# A minibinder for an AraC effector-binding domain

The target is an AraC effector-binding domain-containing protein from Thermoplasmata.

Target sequence: MPEIKKSKKYKAICIPFLEGENERGLNYLKKWAEKKGIEVKDFAICVYYDNPLLLPPEKCRRDICLIFDGNGSEDEKVKIKVFPEQKIASFPFNGEMRDVYTKFLKWLEKNGYERMTPLREVRGKDGKELQMGIKDTLN

Starting binder sequence: MTEKEKFVEELRKKVEKVPEKKAIEVLKSVKDGSEELKEIAVEFLEFYYGPKKLPKSKLLAVLK

Predicted structure:
């Protein structure tokens, strides 16, 4: 079930990604980080810039990101981005993200929340969840 | 790739590096299209720019 929580602040190395499976981008970043001596966590973020209800997720413009600790590096393709502490809605899920996103939108509407950030899919030790920054329309 | 997905990809190209004010002009170009294409364009723009900048009510008003 969806829930409201406060996200922690994270630093991530990120690449823009357009065509294909997320795992290809994650594998590229893992190898790139090894060469740079960057210690990545088993904690990935995929930020969607196209609506995955209108295009298949593998055809959406995305940022593919890995969380890291310590010093990072950048190059022409790989950028460091900060995910701030913020109020988010979170929906842990198994299966297809498009089905879950439909339910998530209905839940947000029913509970009076507005989306304030791009949709993101987060994969960590406890599995996958959809997230978005939100604003409470009642306040 | 479906015709609807091709339409969405065409919309995406049209709004690349386009501010929200000019993006509303994309809706005017589909004004004479099917109701289905109008709905797709509204959903696309609302997500792309965010509901705060381009709420569905504003987008639907342009099509009226």
């Amino acid at each position: 079930m969806p829930e409201i929580k406060k996200s922690k602040k994270y630093k991530a190395i990120c690449i823009p990604f357009l065509e294909g499976e997320n795992e290809r981008g994650l594998n590229y970043l893992k190898k790139w980080a090894e060469k740079k001596g960057i210690e990545v966590k088993d904690f990935a973020i995929c930020v969607y810039y196209d609506n995955p209800l209108l295009l298949p997720p593998e055809k959406c413009r995305r940022d593919i990101c890995l969380i890291f600790d310590g010093n990072g590096s950048e190059d022409e393709k790989v950028k460091i981005k900060v995910f701030p502490e913020q109020k988010i809605a979170s929906f842990p899920f198994n299966g297809e993200m498009r089905d879950v996103y439909t339910k998530f939108l209905k839940w947000l509407e029913k509970n009076g929340y507005e989306r304030m950030t791009p949709l993101r899919e987060v994969r960590g030790k406890d599995g996958k969840e959809l997230q978005m920054g939100i604003k409470d329309t009642l306040n | 790739m479906t015709e609807k997905e091709k339409f969405v990809e065409e919309l995406r190209k049209k709004v690349e590096k386009v501010p929200e004010k000019k993006a509303i002009e994309v809706l005017k170009s589909v004004k004479d299209g099917s109701e289905e294409l109008k709905e797709i364009a509204v959903e696309f723009l609302e997500f792309y720019y965010g509901p705060k900048k381009l709420p569905k009510s504003k987008l639907l008003a342009v099509l009226k």

Nothing here is measured in a lab: the structures and the effect of each change are computer predictions.

## Helix 3 and the loop that follows

The first design, I40Q, is predicted to bind more weakly than the start. The binder's Ile40, on helix 3, only grazes the target's Leu54, and with glutamine there the complex cannot be modelled with confidence. A polar amide may be a poor neighbour for leucine, though so faint a contact hardly explains the loss.

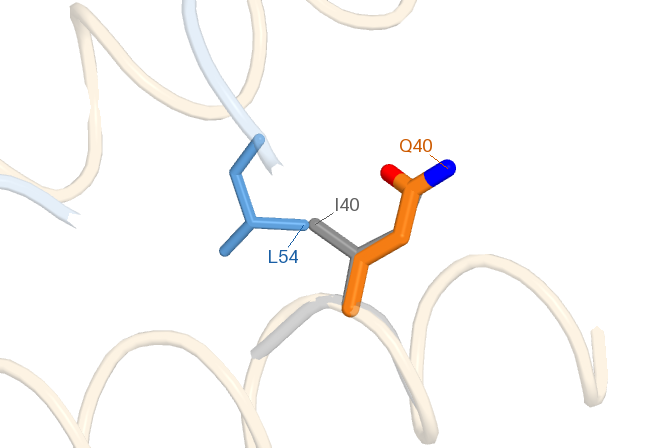
I40Q overlaid on the earlier pose beside target Leu54, with the old side chain gray, the new one orange and target residues blue. Throughout, dashed lines are the polar contacts of just the one model drawn; the text goes by what most predictions agree on, which may be fewer bonds.

With Y48N, predicted binding is far tighter. The binder's Tyr48, also on helix 3, lies against the target's Arg61, whereas asparagine forms a hydrogen bond with it. A small amide that can accept a bond from arginine seems to suit this spot better than a bulky ring. This becomes the best design so far.

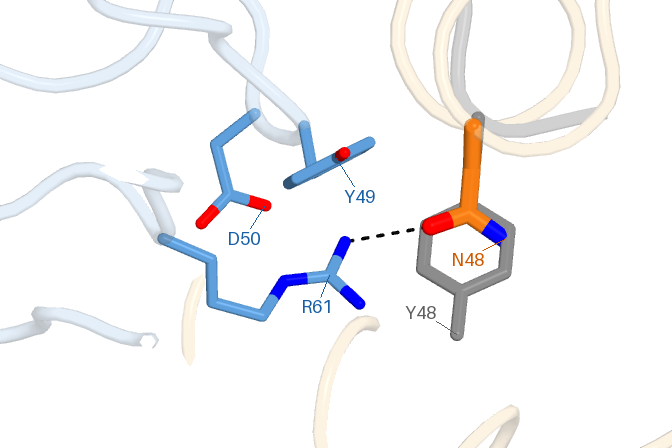
Y48N with target Tyr49, Asp50 and Arg61.

Adding P51I gives a design predicted to bind far more weakly. The binder's Pro51, in the loop after helix 3, rests on the target's Glu114 and Arg115, and the isoleucine version has no reliable placement. Isoleucine is also nonpolar, so the missing quality may be proline's compact shape or its restraint on the backbone.

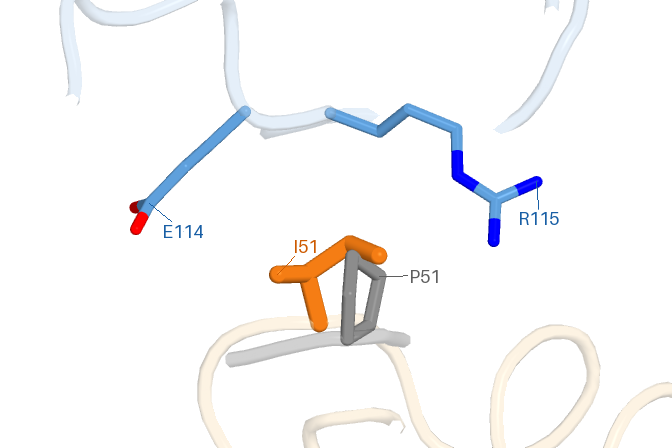
P51I with target Glu114 and Arg115.

## Helix 1 and the binder's loop

E5W leaves predicted binding about the same. On helix 1, the binder's Glu5 sits against the target's Leu55 and Pro56. Tryptophan keeps those contacts and also reaches the target's Lys59, but the extra surface brings no clear benefit, and the change is not kept at this stage.

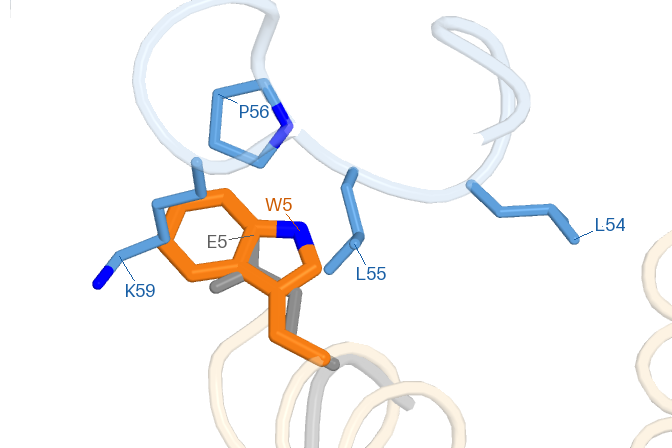
E5W with target Leu54, Leu55, Pro56 and Lys59.

R12A is expected to bind far more weakly. The binder's Arg12, further along helix 1, forms a salt bridge with the target's Asp50 and a hydrogen bond to the backbone of its Lys59. It also lies against Asp50 and the target's Arg61, despite sharing the latter's positive charge. Alanine has neither the reach nor the polar groups for this work, which probably explains why no confident complex emerges.

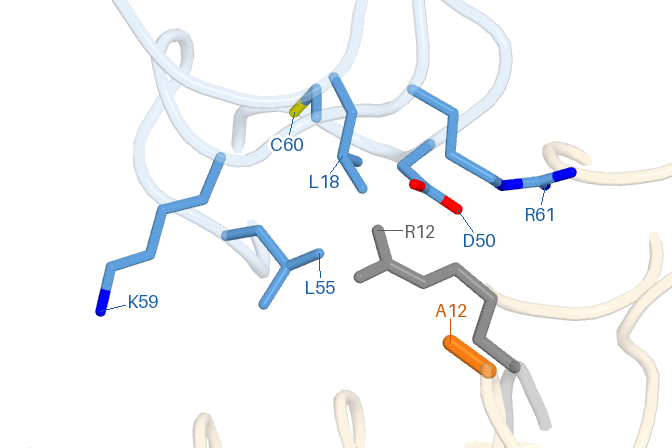
R12A with target Leu18, Asp50, Leu55, Lys59, Cys60 and Arg61.

Back in the binder's loop, P51N is also predicted to bind far more weakly. Where proline sits on the target's Glu114 and Arg115, asparagine leaves the binding position uncertain. A polar replacement fares as poorly as a nonpolar one, which points toward the proline ring itself.

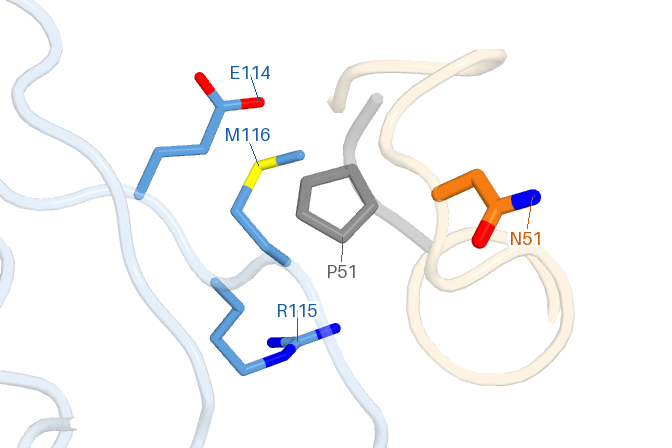
P51N overlaid on the earlier pose, with target Glu114, Arg115 and Met116.

## The target's loop from Tyr49 to Pro56

The E43M design is predicted to bind more tightly. The binder's Glu43, on helix 3, only brushes the target's Asn51 and Leu54, while methionine settles onto the target's Leu53 and Leu54. A flexible nonpolar chain is a plausible match for these leucines, which offer a carboxylate little. The best design so far now carries E43M+Y48N.

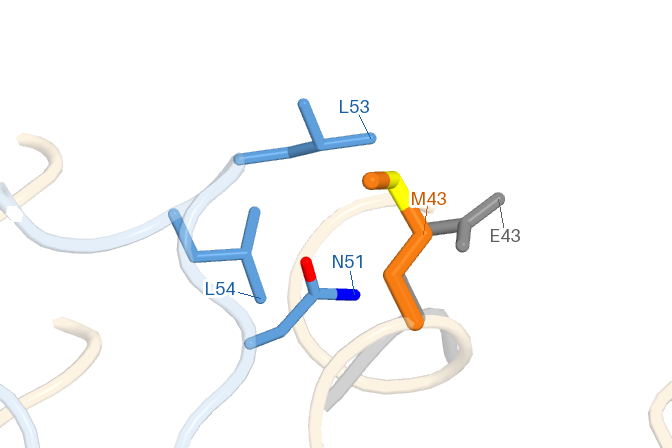
E43M with target Asn51, Leu53 and Leu54.

Next comes E5W+F47Y, and predicted binding is tighter again. As before, the binder's Trp5 adds the target's Lys59 to its contacts with Leu55 and Pro56. On helix 3, the binder's Phe47 nestles against the target's stretch from Tyr48 to Pro52, along with Tyr101, Arg115 and Leu119. Tyrosine keeps the packing on that stretch and on Arg115, no longer packs against Tyr101 or Leu119, and gains hydrogen bonds to the target backbone at Tyr48 and Leu119.

Since E5W alone made little difference earlier, the new hydroxyl is a plausible source of the gain, but F47Y is never tried by itself. Both changes are carried into the best design so far.

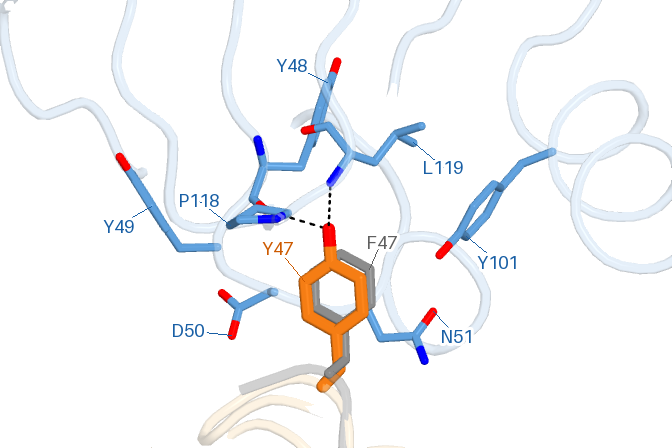
F47Y with target Tyr48, Tyr49, Asp50, Asn51, Tyr101, Pro118 and Leu119.

## Around the target's Arg115 and Arg61

With E46R, the binder is expected to bind more weakly. Its Glu46, on helix 3, forms a salt bridge with the target's Arg115, while arginine makes only glancing contact there. Reversing the charge removes an attractive pair and offers a positive group to a positive partner, the likely cause of the loss.

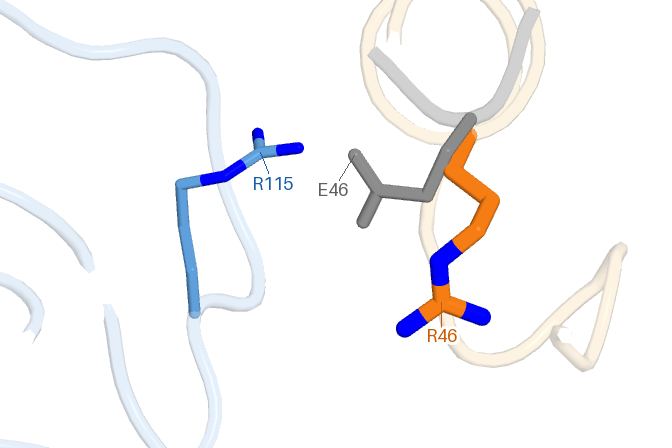
E46R with target Arg115.

N48K is predicted to bind far more weakly. The hydrogen bond from the binder's Asn48 to the target's Arg61 gives way to a lysine whose positive charge sits close to that arginine. Elsewhere, the binder's Lys4 now touches the target's Leu54 and approaches another like charge, the target's Arg98. The lost bond and added repulsion probably both contribute.

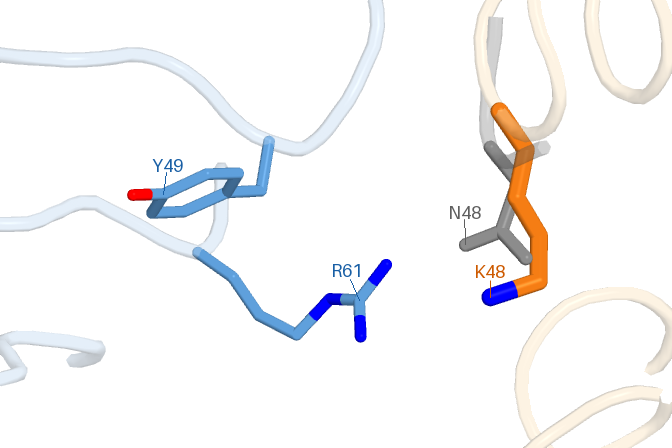
N48K with target Tyr49 and Arg61.

For N48L, the prediction is weaker binding. Leucine is close to asparagine in size but cannot hydrogen-bond through its side chain, and it merely skims the target's Tyr49 and Arg61. Taken with tyrosine and lysine, this suggests that the position favors a short, uncharged partner able to bond with Arg61.

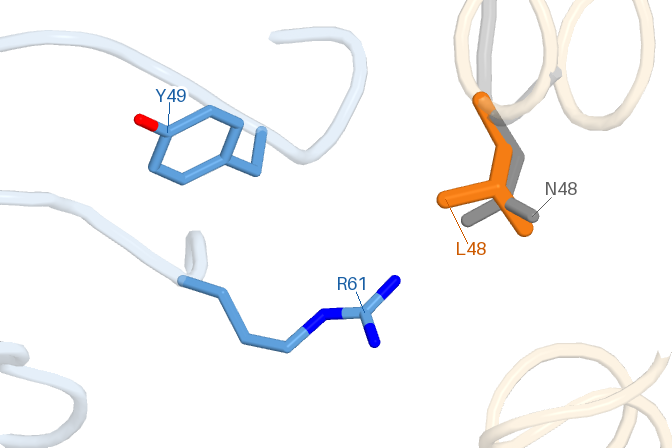
N48L with target Tyr49 and Arg61.

## Contacts along both helices and the loop

E9T makes no appreciable difference to predicted binding. The binder's Glu9, on helix 1, lies near the target's similarly negative Glu19. Threonine removes that pairing and lightly touches the target's Leu55. The repulsion apparently costs little, and the best design so far keeps its glutamate.

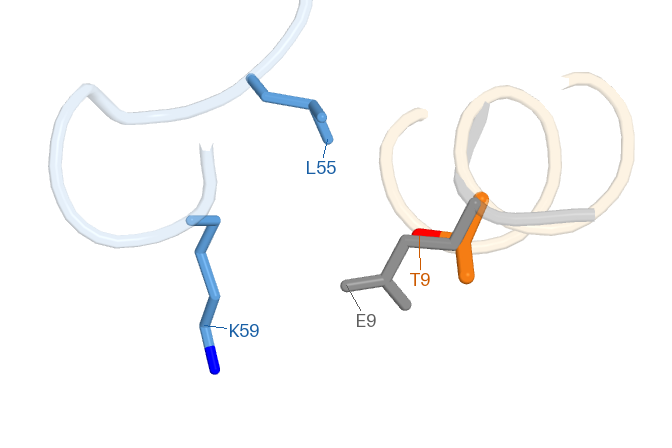
E9T with target Leu55 and Lys59.

P51Q yields a design expected to bind far more weakly. In the best design so far, the binder's Pro51 rests on the target's Arg115, which glutamine hardly reaches. The backbone of the binder's Tyr47 gains a hydrogen bond to Arg115, evidently without making up the difference. As with isoleucine and asparagine, losing the ring may cost both a close fit and a well-shaped loop.

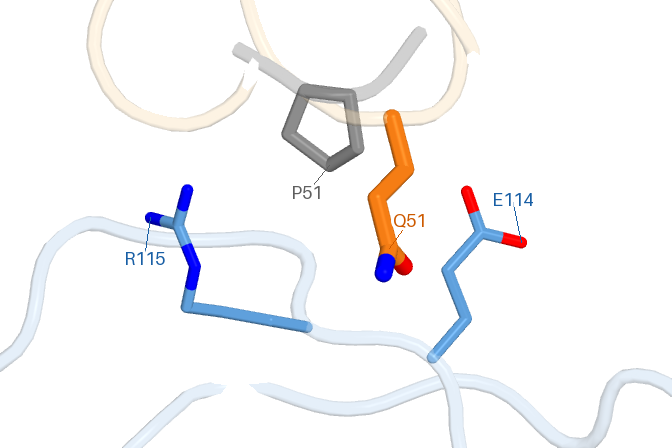
P51Q with target Glu114 and Arg115.

The pair R12K+E46S is predicted to bind far more weakly, and its placement on the target is uncertain. Serine cannot replace the salt bridge from the binder's Glu46 to the target's Arg115. Lysine keeps the charge of the binder's Arg12 but lacks the broad guanidinium group, so it may struggle to engage the target's Asp50 and Lys59 backbone together. Either change, or both, could be responsible.

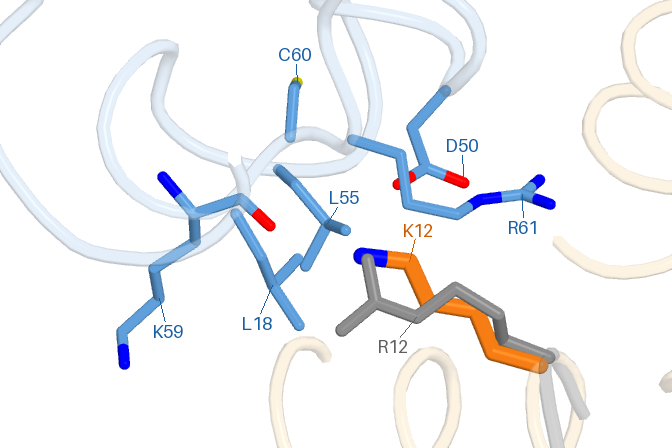
R12K overlaid on the earlier pose, with target Leu18, Asp50, Leu55, Lys59, Cys60 and Arg61.

Under Y47K, predicted binding becomes far weaker, and no dependable complex is found. The binder's Tyr47 packs against the target's Tyr48 to Pro52 and Arg115, and bonds to the backbone of the target's Tyr48 and Leu119. A thin, flexible lysine is unlikely to fill the same space, and it would bring positive charge toward Arg115.

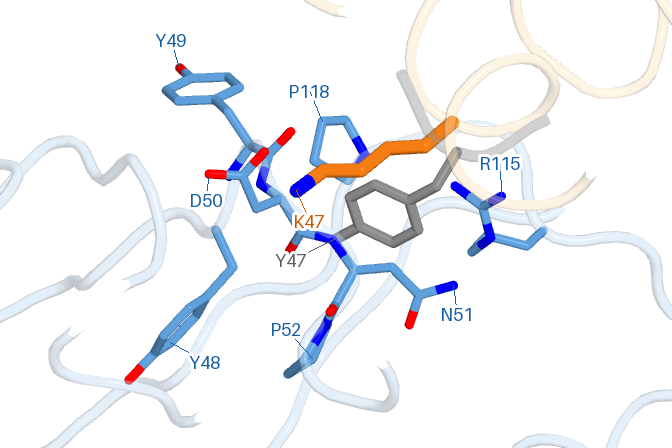
Y47K overlaid on the earlier pose, with target Tyr48, Tyr49, Asp50, Asn51, Pro52, Arg115 and Pro118.

R12A+I40M is likewise expected to bind far more weakly, with no confident placement. Alanine again removes the side chain that links the binder's position 12 to the target's Asp50 and Lys59, while methionine replaces the binder's Ile40, which by now packs against the target's Leu54. R12A alone caused a large loss earlier and could account for this one, so the effect of I40M remains unknown.

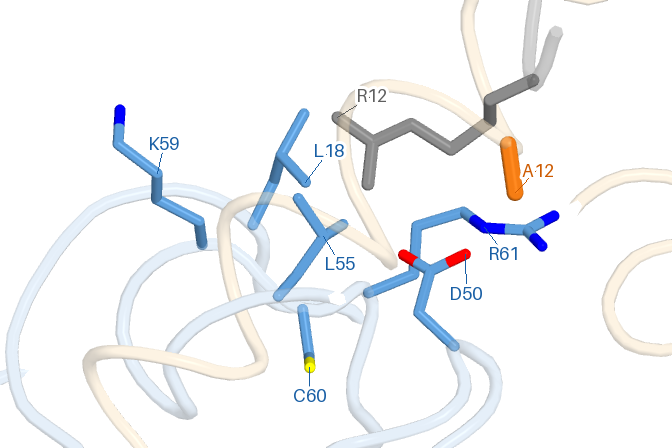
R12A overlaid on the earlier pose, with target Leu18, Asp50, Leu55, Lys59, Cys60 and Arg61.

Y47L gives a design predicted to bind far more weakly, again without a trustworthy pose. Leucine is nonpolar but has neither tyrosine's flat ring nor its hydroxyl for bonding to the target backbone. Phenylalanine supports an interface without that hydroxyl, so the results with leucine and lysine suggest that the aromatic ring matters in its own right.

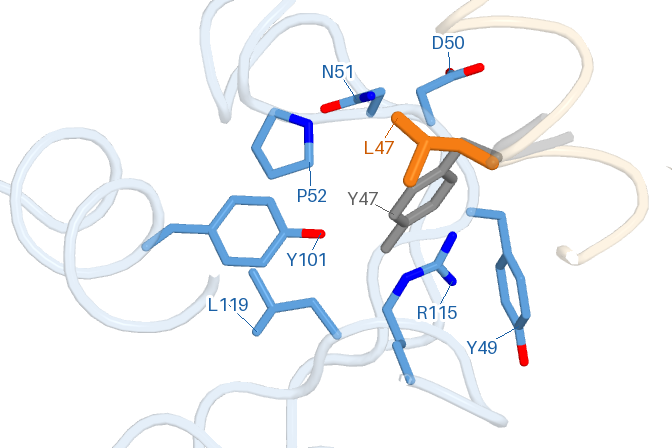
Y47L overlaid on the earlier pose, with target Tyr49, Asp50, Asn51, Pro52, Tyr101, Arg115 and Leu119.

## The interface as a whole

The best design overall carries E5W+E43M+F47Y+Y48N. It is predicted to bind far more tightly than the start, and its interface is modelled with confidence.

Final binder sequence: MTEKWKFVEELRKKVEKVPEKKAIEVLKSVKDGSEELKEIAVMFLEYNYGPKKLPKSKLLAVLK

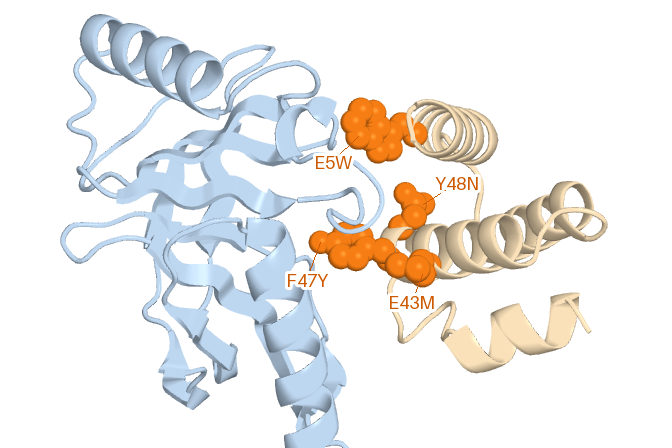
The final complex, with the target pale blue, the binder pale orange and the side chains that differ from the start as orange spheres.

The predictions favor an aromatic ring at binder position 47, against the target's Tyr48 to Pro52, with tyrosine able to bond to the target backbone as well. Beside it, binder position 48 does best with asparagine bonding to the target's Arg61. On helix 1, they favor arginine at position 12, joining the target's Asp50 and Lys59 backbone. The target's Arg115 is best met by the binder's acidic Glu46 and its Pro51.

The target's Leu53 to Leu55 appear to suit nonpolar partners: the binder's Met43 and Ile40, along with the untested Val8. Binder positions 5 and 9 seem more forgiving, at least of the changes tried.

The predictions argue against positive charge at binder positions 46 and 48, a leucine or bulky ring at 48, a non-aromatic side chain at 47, a polar amide at 40, and giving up either Arg12 or Pro51.